# Substitutions in a nanobody against a mussel peptidase A2 domain protein

The starting design is a 112-residue nanobody whose three binding loops, CDR1 to CDR3, rest against a peptidase A2 domain-containing protein from Mytilus galloprovincialis. All structures and outcomes are computed, and no binding has been measured.

Target: MVGKSNETHVYVNGKKCKSLIDSGSMVSTISEPTLRYLHPVPTVKTLDEFILSVRVAEGSQLPYHGYVEVNIKVPFHTESMMVPLLVVPETDYNRSVPVIIGTNVLRPIKSTLTCDSQVNIPREWETAFSAMDASITSLVKVNK

Starting design: EVQLVESGGGLVQAGGSLRLSCVASGIKLFLHPIAWYRQPPGNERDWVATIFLSHIKYADSVKGRFTVSRDNAKNTLYLQMNSLEPEDTATYYCWDENNGIWGQGTLVTVSS

A model of the two together, with the target as the first chain:
Amino acid sequence: MVGKSNETHVYVNGKKCKSLIDSGSMVSTISEPTLRYLHPVPTVKTLDEFILSVRVAEGSQLPYHGYVEVNIKVPFHTESMMVPLLVVPETDYNRSVPVIIGTNVLRPIKSTLTCDSQVNIPREWETAFSAMDASITSLVKVNK
Amino acid sequence: EVQLVESGGGLVQAGGSLRLSCVASGIKLFLHPIAWYRQPPGNERDWVATIFLSHIKYADSVKGRFTVSRDNAKNTLYLQMNSLEPEDTATYYCWDENNGIWGQGTLVTVSS
Repeated sequence: MVGKSNETHVYVNGKKCKSLIDSGSMVSTISEPTLRYLHPVPTVKTLDEFILSVRVAEGSQLPYHGYVEVNIKVPFHTESMMVPLLVVPETDYNRSVPVIIGTNVLRPIKSTLTCDSQVNIPREWETAFSAMDASITSLVKVNK
Repeated sequence: EVQLVESGGGLVQAGGSLRLSCVASGIKLFLHPIAWYRQPPGNERDWVATIFLSHIKYADSVKGRFTVSRDNAKNTLYLQMNSLEPEDTATYYCWDENNGIWGQGTLVTVSS
């Protein structure tokens, strides 16, 4: 029952991938074994200084093998965008959910969707967008 | 600890140019959408431009005059401002919405 959060599907370089919409993650990830199924297979780029922190569901830090630039498309909208995904090793968690979409990708996606008045946004995406916005508002008030 | 520090503001004549910098620490700028905002004296902050990876969007009021660029090796975002007008007078901020972090701002004054 753990892991029933906002799981959905997105297209990554044309490949339908099960994904987690994670408003608590500031970065987005893809499991390394998933890369070979993408079309095209993206080039993994290195991070010379690997200082990023990634929060997973348990709050622990996940190591990186670099990043890829991939095209992401949501199934309910025709436009796509190039985004950076951090490449992470396979875990028990991400074996079934190979893609995590964090706020660094959710915010641009939301912006694209709100510019198209003809798009009906599914409830799970609206919920994630609202949770993302509420978190920023709370941080601003606490830091004041 | 995420920190953004703007610089490069100053006094410039109308029609002139300035280049602003935003140096980041604690994040890699290319992994996050980062924006330029400006706050004219006595007014609210207005969106200027956003960069994410290779995608750049501009407010209509600055299109064709302002250019955003990024130097990943220096972890620095730039705002090149050309054909400056007195209404461009404002404190300019870089903004990381994901982390909820504003820079301290840099003042640009455009005299007529």

Numbering is sequential along each chain. In CDR1, Lys28 forms a salt bridge with target Glu49, while Phe30 and Leu31 cover target Leu47, Tyr67, Pro84 and Leu86. In CDR2, Phe52 and Leu53 lie on the target strand around Val83. In CDR3, Glu97 and Asn98 make polar contacts near target Arg107. Each step modifies the current lead, initially this design.

## 1. Positions 30, 31 and 98

Computationally, the binder carrying phenylalanine 30 to asparagine, leucine 31 to valine and asparagine 98 to leucine binds far less favorably than the current lead. No reliable pose emerges. Plausibly, hydrophobic packing shrinks in CDR1, while leucine cannot replace the side-chain hydrogen bonds to target Thr103 and Arg107.

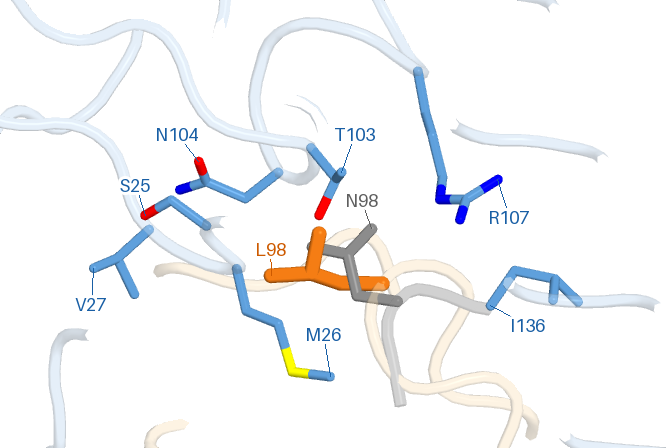
Asparagine 98 to leucine, overlaid on the earlier pose near target Thr103 and Arg107, with the old side chain gray, the new orange and target residues blue. The close-ups each come from a single predicted structure, whose polar contacts are dashed; some don't hold up in repeat predictions, and the text doesn't count them.

## 2. Positions 31, 52, 97 and 98

The binder is changed by leucine 31 to tyrosine, phenylalanine 52 to tryptophan, glutamate 97 to tryptophan and asparagine 98 to glutamine. Predicted binding is severely impaired, and the placement is uncertain. Larger rings may crowd the interface, and tryptophan cannot keep the salt bridge to target Arg107.

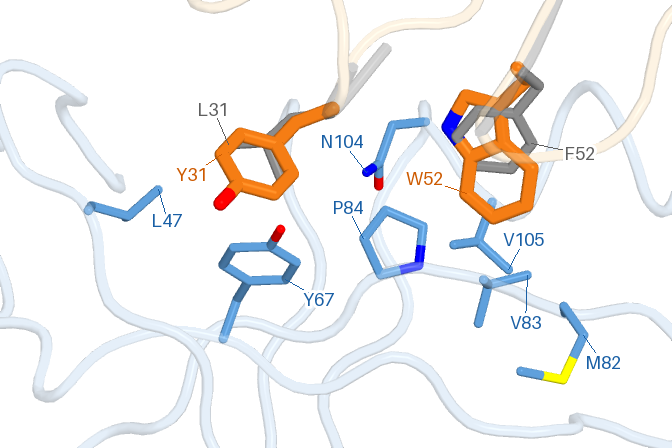
Phenylalanine 52 to tryptophan and leucine 31 to tyrosine, overlaid on the earlier pose near target Tyr67 and Pro84.

## 3. Position 52

Following phenylalanine 52 to leucine, the target is predicted to be bound about as well as by the current lead. Leucine loses target Val83 but still covers Pro84 and Pro108, suggesting that a smaller hydrophobic side chain suffices. The lead keeps phenylalanine.

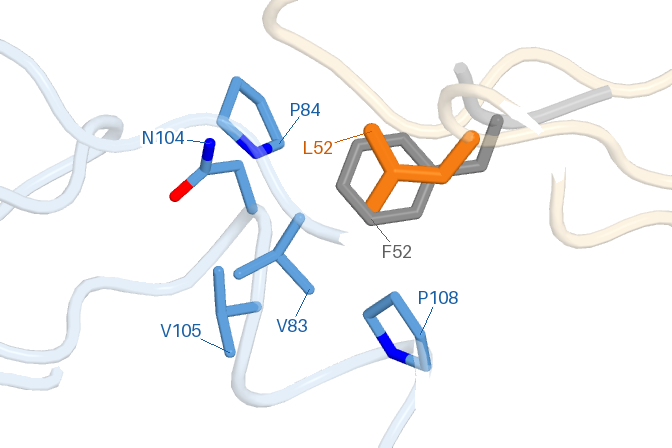
Phenylalanine 52 to leucine, with target Val83, Pro84 and Pro108.

## 4. Positions 27, 30, 33 and 97

Modeling suggests that, upon isoleucine 27 to leucine, phenylalanine 30 to tyrosine, proline 33 to tyrosine and glutamate 97 to histidine, the binder loses much of its affinity. Its position is unresolved. Tyrosine may be too bulky where proline meets target Asn104 and Pro108, and histidine removes the charge paired with target Arg107.

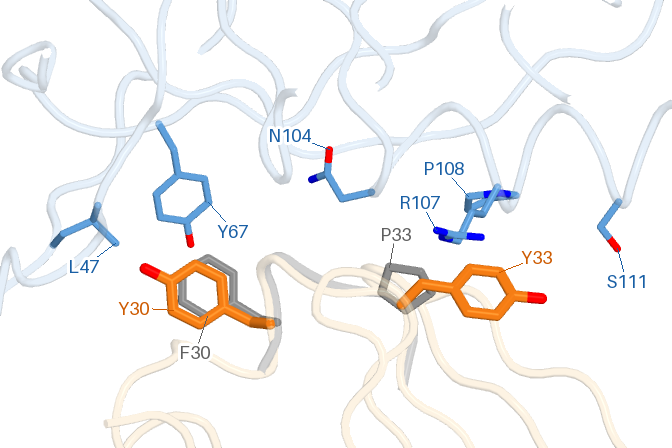
Phenylalanine 30 to tyrosine and proline 33 to tyrosine, overlaid on the earlier pose near target Tyr67 and Pro108.

## 5. Positions 31 and 52

The leucine 31 to isoleucine, phenylalanine 52 to leucine variant loses predicted affinity and cannot be placed reliably. Since the second substitution is neutral alone, suspicion falls on Ile31, or on the pairing. Branching next to the backbone may fit poorly against target Pro84 and Leu86.

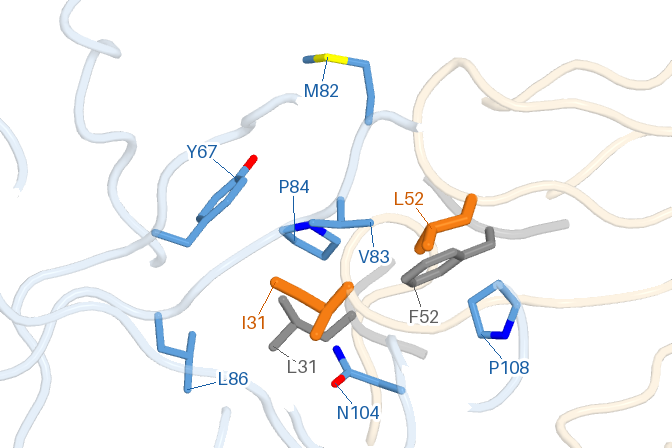
Phenylalanine 52 to leucine and leucine 31 to isoleucine, with target Pro84, Leu86 and Pro108.

## 6. Positions 32, 33 and 53

Computationally, the binder carrying histidine 32 to methionine, proline 33 to asparagine and leucine 53 to alanine binds much less favorably. No dependable complex forms. Alanine is probably too short to cover target Met82 through Pro84, and asparagine brings a polar group toward target Pro108.

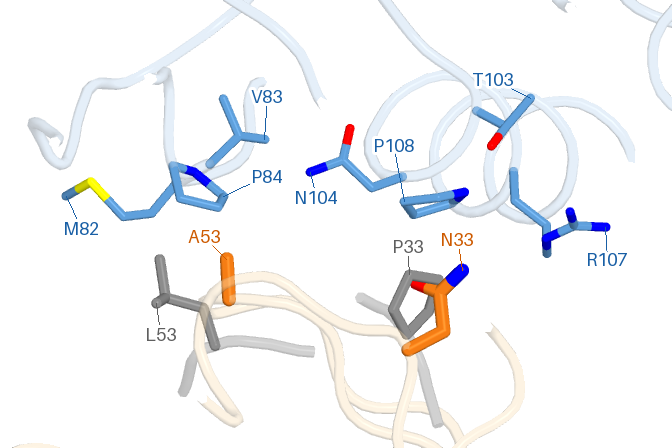
Leucine 53 to alanine and proline 33 to asparagine, with target Met82, Pro84 and Pro108.

## 7. Position 53

The binder is changed by leucine 53 to phenylalanine. Predicted binding is enhanced, and this becomes the current lead. The ring meets the same target residues, Glu69, Met82, Val83 and Pro84, perhaps covering them more fully. Elsewhere, binder His55 gains target Met81 and binder Lys57 hydrogen-bonds to target Ser111, while binder Asn98 loses its bond to the backbone of target Met26.

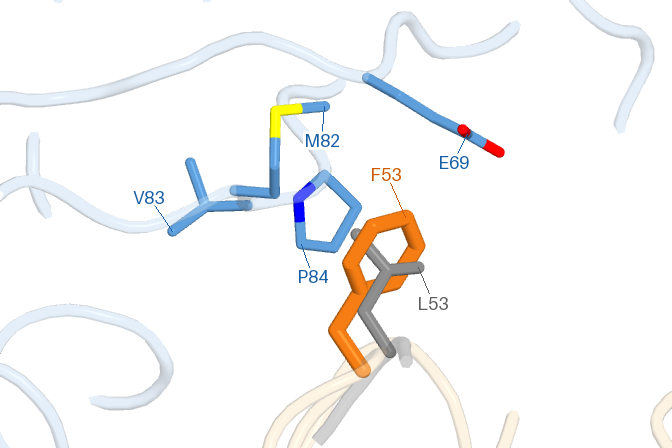
Leucine 53 to phenylalanine, with target Glu69, Met82, Val83 and Pro84.

## 8. Positions 28, 32 and 100

Following lysine 28 to isoleucine, histidine 32 to phenylalanine and glycine 100 to lysine, the target is predicted to be bound better, and all three are retained. Ile28 adds target Leu47 to an existing contact with Phe50. Phe32 extends from target Met26 to Val27 and Asn104. This broader packing may outweigh placing the positive Lys100 near target Arg107.

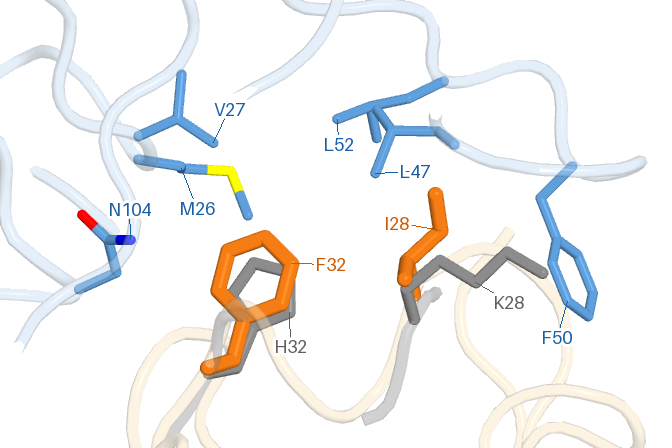
Histidine 32 to phenylalanine and lysine 28 to isoleucine, with target Met26, Val27, Leu47 and Phe50.

## 9. Positions 28, 53 and 99

Modeling suggests that, upon isoleucine 28 to threonine, phenylalanine 53 to tyrosine and asparagine 99 to leucine, affinity falls sharply. Thr28 only grazes target Phe50, and Tyr53 gains a hydrogen bond to target Glu69 but loses Val83. New packing of Leu99 on target Met26 apparently does not compensate.

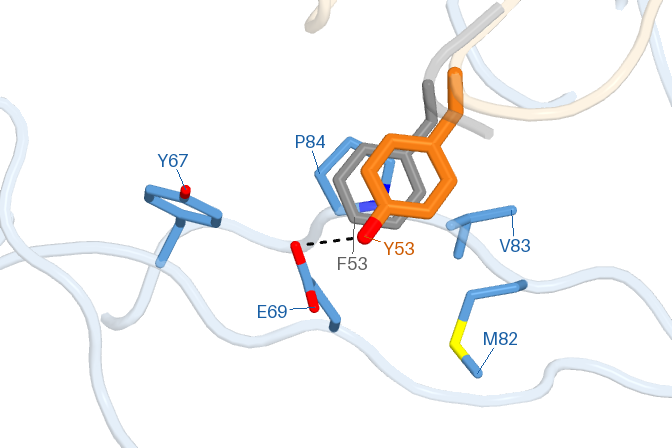
Phenylalanine 53 to tyrosine, with target Glu69, Val83 and Pro84.

## 10. Positions 55 and 98

The histidine 55 to threonine, asparagine 98 to glutamine variant gains predicted affinity and becomes the current lead. The longer Gln98 keeps the hydrogen bonds to target Thr103 and Arg107, and trades a bond to the target Met26 backbone for packing on that residue. Thr55 largely withdraws from target Met81 and Met82, so the contacts do not clearly explain the gain.

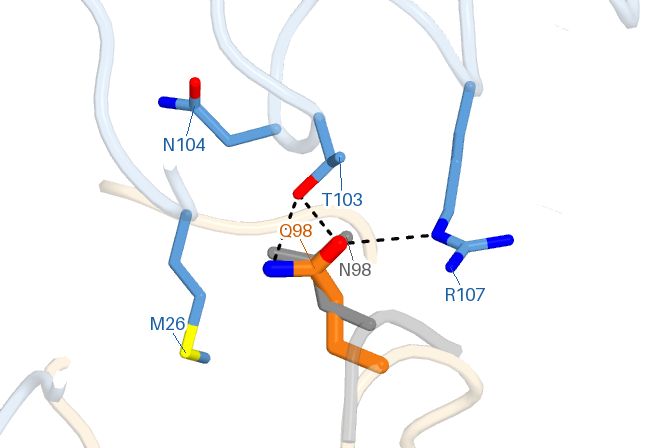
Asparagine 98 to glutamine, with target Met26, Thr103 and Arg107.

## 11. Positions 28, 53, 98 and 100

Computationally, the binder carrying isoleucine 28 to lysine, phenylalanine 53 to methionine, glutamine 98 to asparagine and lysine 100 to arginine binds less favorably. Lys28 still meets target Phe50, and Met53 preserves the contacts of the ring. However, Asn98 gives up packing on target Met26, Arg100 brings like charge near target Arg107, and binder Phe52 loses target Met81, Asn104 and Val105. Any of these may contribute.

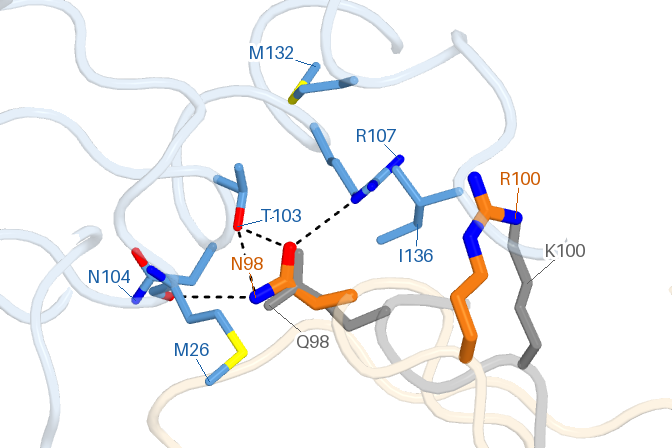
Glutamine 98 to asparagine and lysine 100 to arginine, with target Met26, Thr103 and Arg107.

## 12. Positions 26, 28 and 53

The binder is changed by glycine 26 to aspartate, isoleucine 28 to asparagine and phenylalanine 53 to asparagine. Predicted binding is greatly impaired. Asp26 finds no stable partner, and Asn28 leaves target Phe50 and Leu52. Asn53 keeps its neighbors and hydrogen-bonds to target Glu69, but an amide probably suits this largely nonpolar surface poorly.

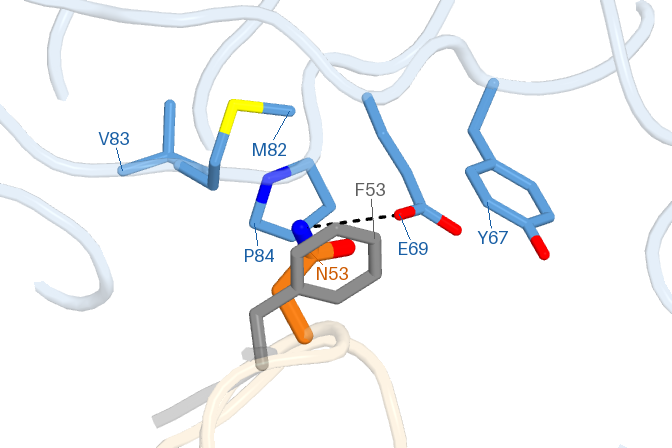
Phenylalanine 53 to asparagine, with target Glu69, Met82 and Pro84.

## 13. Positions 30, 33, 53 and 54

Following phenylalanine 30 to leucine, proline 33 to valine, phenylalanine 53 to leucine and serine 54 to threonine, the target is predicted to be bound better, and all four are carried forward. Leu30 keeps only target Tyr67, and Val33 only target Pro108. Leu53 matches the contacts of the ring, Thr54 remains peripheral, and binder Glu97 loses its salt bridge to target Arg107. These reduced contacts leave the gain unexplained, and the group result does not show that leucine itself is preferred at 53.

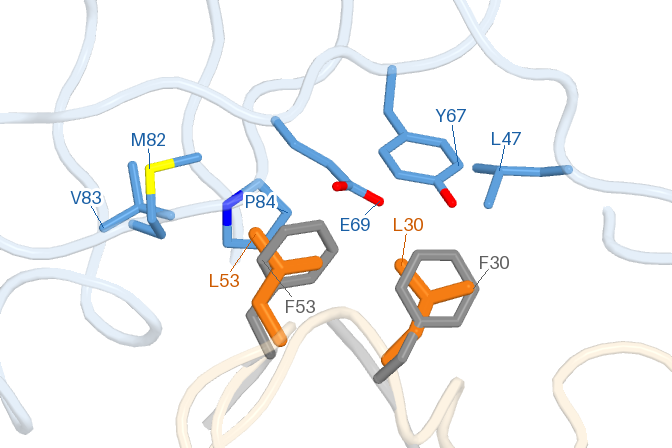
Phenylalanine 53 to leucine and phenylalanine 30 to leucine, with target Leu47, Tyr67 and Pro84.

## 14. Positions 26, 33, 53 and 97

Modeling suggests that, upon glycine 26 to phenylalanine, valine 33 to threonine, leucine 53 to lysine and glutamate 97 to tyrosine, the binder suffers a large loss of affinity. The pose is indeterminate. Possible causes include a hydroxyl facing target Pro108 and a charge on the strand around target Val83.

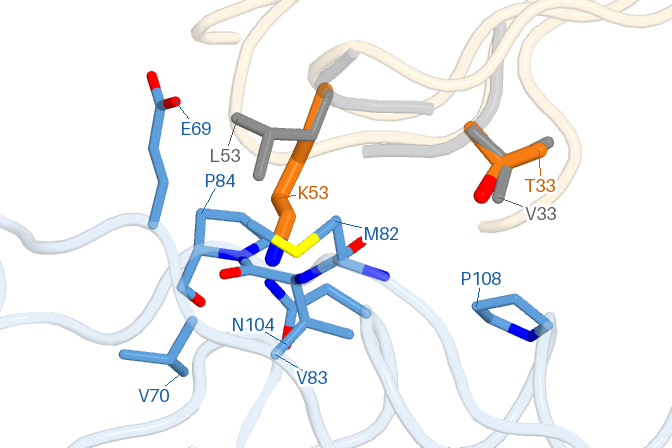
Leucine 53 to lysine and valine 33 to threonine, overlaid on the earlier pose near target Val83 and Pro108.

## 15. Positions 53 and 99

The leucine 53 to arginine, asparagine 99 to tyrosine variant loses much of its predicted affinity and has no trustworthy pose. Arginine could in principle pair with target Glu69, but may disrupt the adjoining hydrophobic patch. Added bulk near target Met26, which Asn99 only brushes, could also be responsible.

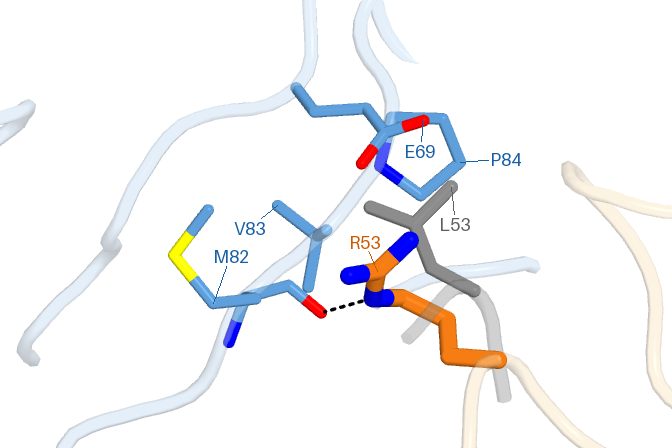
Leucine 53 to arginine, with target Glu69, Met82, Val83 and Pro84.

## 16. Positions 27, 30, 52 and 100

Computationally, the binder carrying isoleucine 27 to tyrosine, leucine 30 to tyrosine, phenylalanine 52 to isoleucine and lysine 100 to tyrosine binds far less favorably. Its orientation is uncertain. Removing the like charge near target Arg107 does not rescue a variant that may crowd target Tyr67 and fit less well over target Pro84.

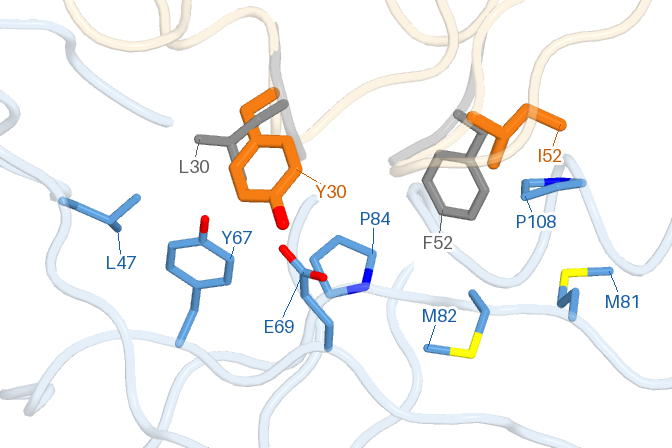
Phenylalanine 52 to isoleucine and leucine 30 to tyrosine, overlaid on the earlier pose near target Tyr67 and Pro84.

## 17. Positions 28, 31, 33 and 99

The binder is changed by isoleucine 28 to lysine, leucine 31 to phenylalanine, valine 33 to proline and asparagine 99 to arginine. Predicted binding is impaired, although Phe31 adds target Leu47, Leu52 and Tyr67, Pro33 regains target Asn104, and the Glu97 salt bridge returns. The cost may lie in Lys28 losing target Leu52 and Val142, or in Arg99 meeting target Met26 as binder Gln98 leaves it.

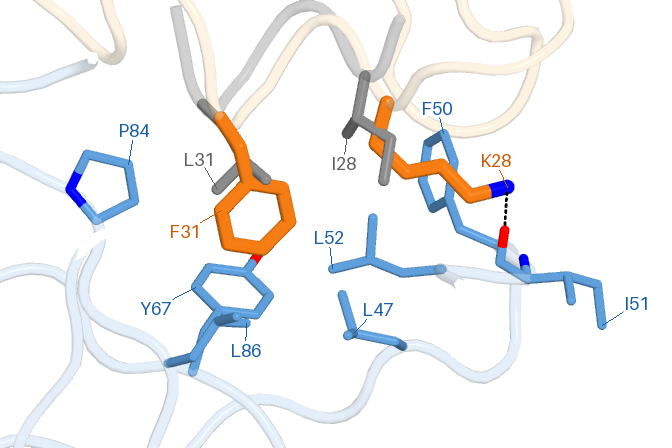
Leucine 31 to phenylalanine and isoleucine 28 to lysine, with target Phe50, Leu52 and Tyr67.

## 18. Position 30

Following leucine 30 to phenylalanine, the target is predicted to be bound less well than by the current lead, which keeps leucine. The ring regains target Leu47 alongside Tyr67, so the contacts do not explain the loss. This isolated reversal suggests that Leu30 contributes to the gain in step 13.

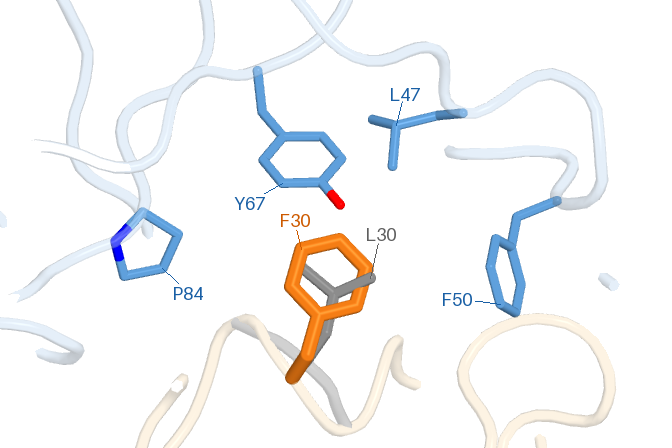
Leucine 30 to phenylalanine, with target Leu47 and Tyr67.

## Final design and target preferences

The best design comes from step 13. It has a confidently modeled interface and is predicted to bind far better than the start, from which it differs by Ile28, Leu30, Phe32, Val33, Thr54, Thr55, Gln98 and Lys100.

Final design: EVQLVESGGGLVQAGGSLRLSCVASGIILLLFVIAWYRQPPGNERDWVATIFLTTIKYADSVKGRFTVSRDNAKNTLYLQMNSLEPEDTATYYCWDEQNKIWGQGTLVTVSS

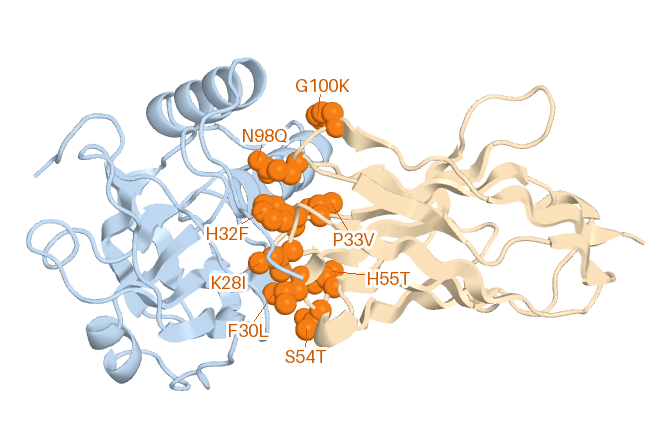
The final complex, with the target pale blue, the binder pale orange and side chains that differ from the start as orange spheres.

The predictions favor a mainly hydrophobic binding face, although most positions are tested only in combination. In CDR1, they favor isoleucine at 28 against target Phe50, Leu52 and Val142, leucine at 30 on target Tyr67, and leucine at 31 on target Pro84 and Leu86, with a backbone hydrogen bond to target Asn104. Phenylalanine at 32 covers target Met26, and a compact nonpolar residue at 33 meets target Pro108.

In CDR2, phenylalanine or leucine suits both 52 and 53, over the strand around target Pro84. In CDR3, position 98 favors an amide, glutamine in the best design, that hydrogen-bonds to target Thr103 and Arg107. The starting salt bridges appear dispensable.

The predictions argue against polar or charged replacements for the hydrophobic residues at 28 and 53, branching next to the backbone at 31, and several bulky rings added at once. Extra contacts alone do not ensure better predicted binding.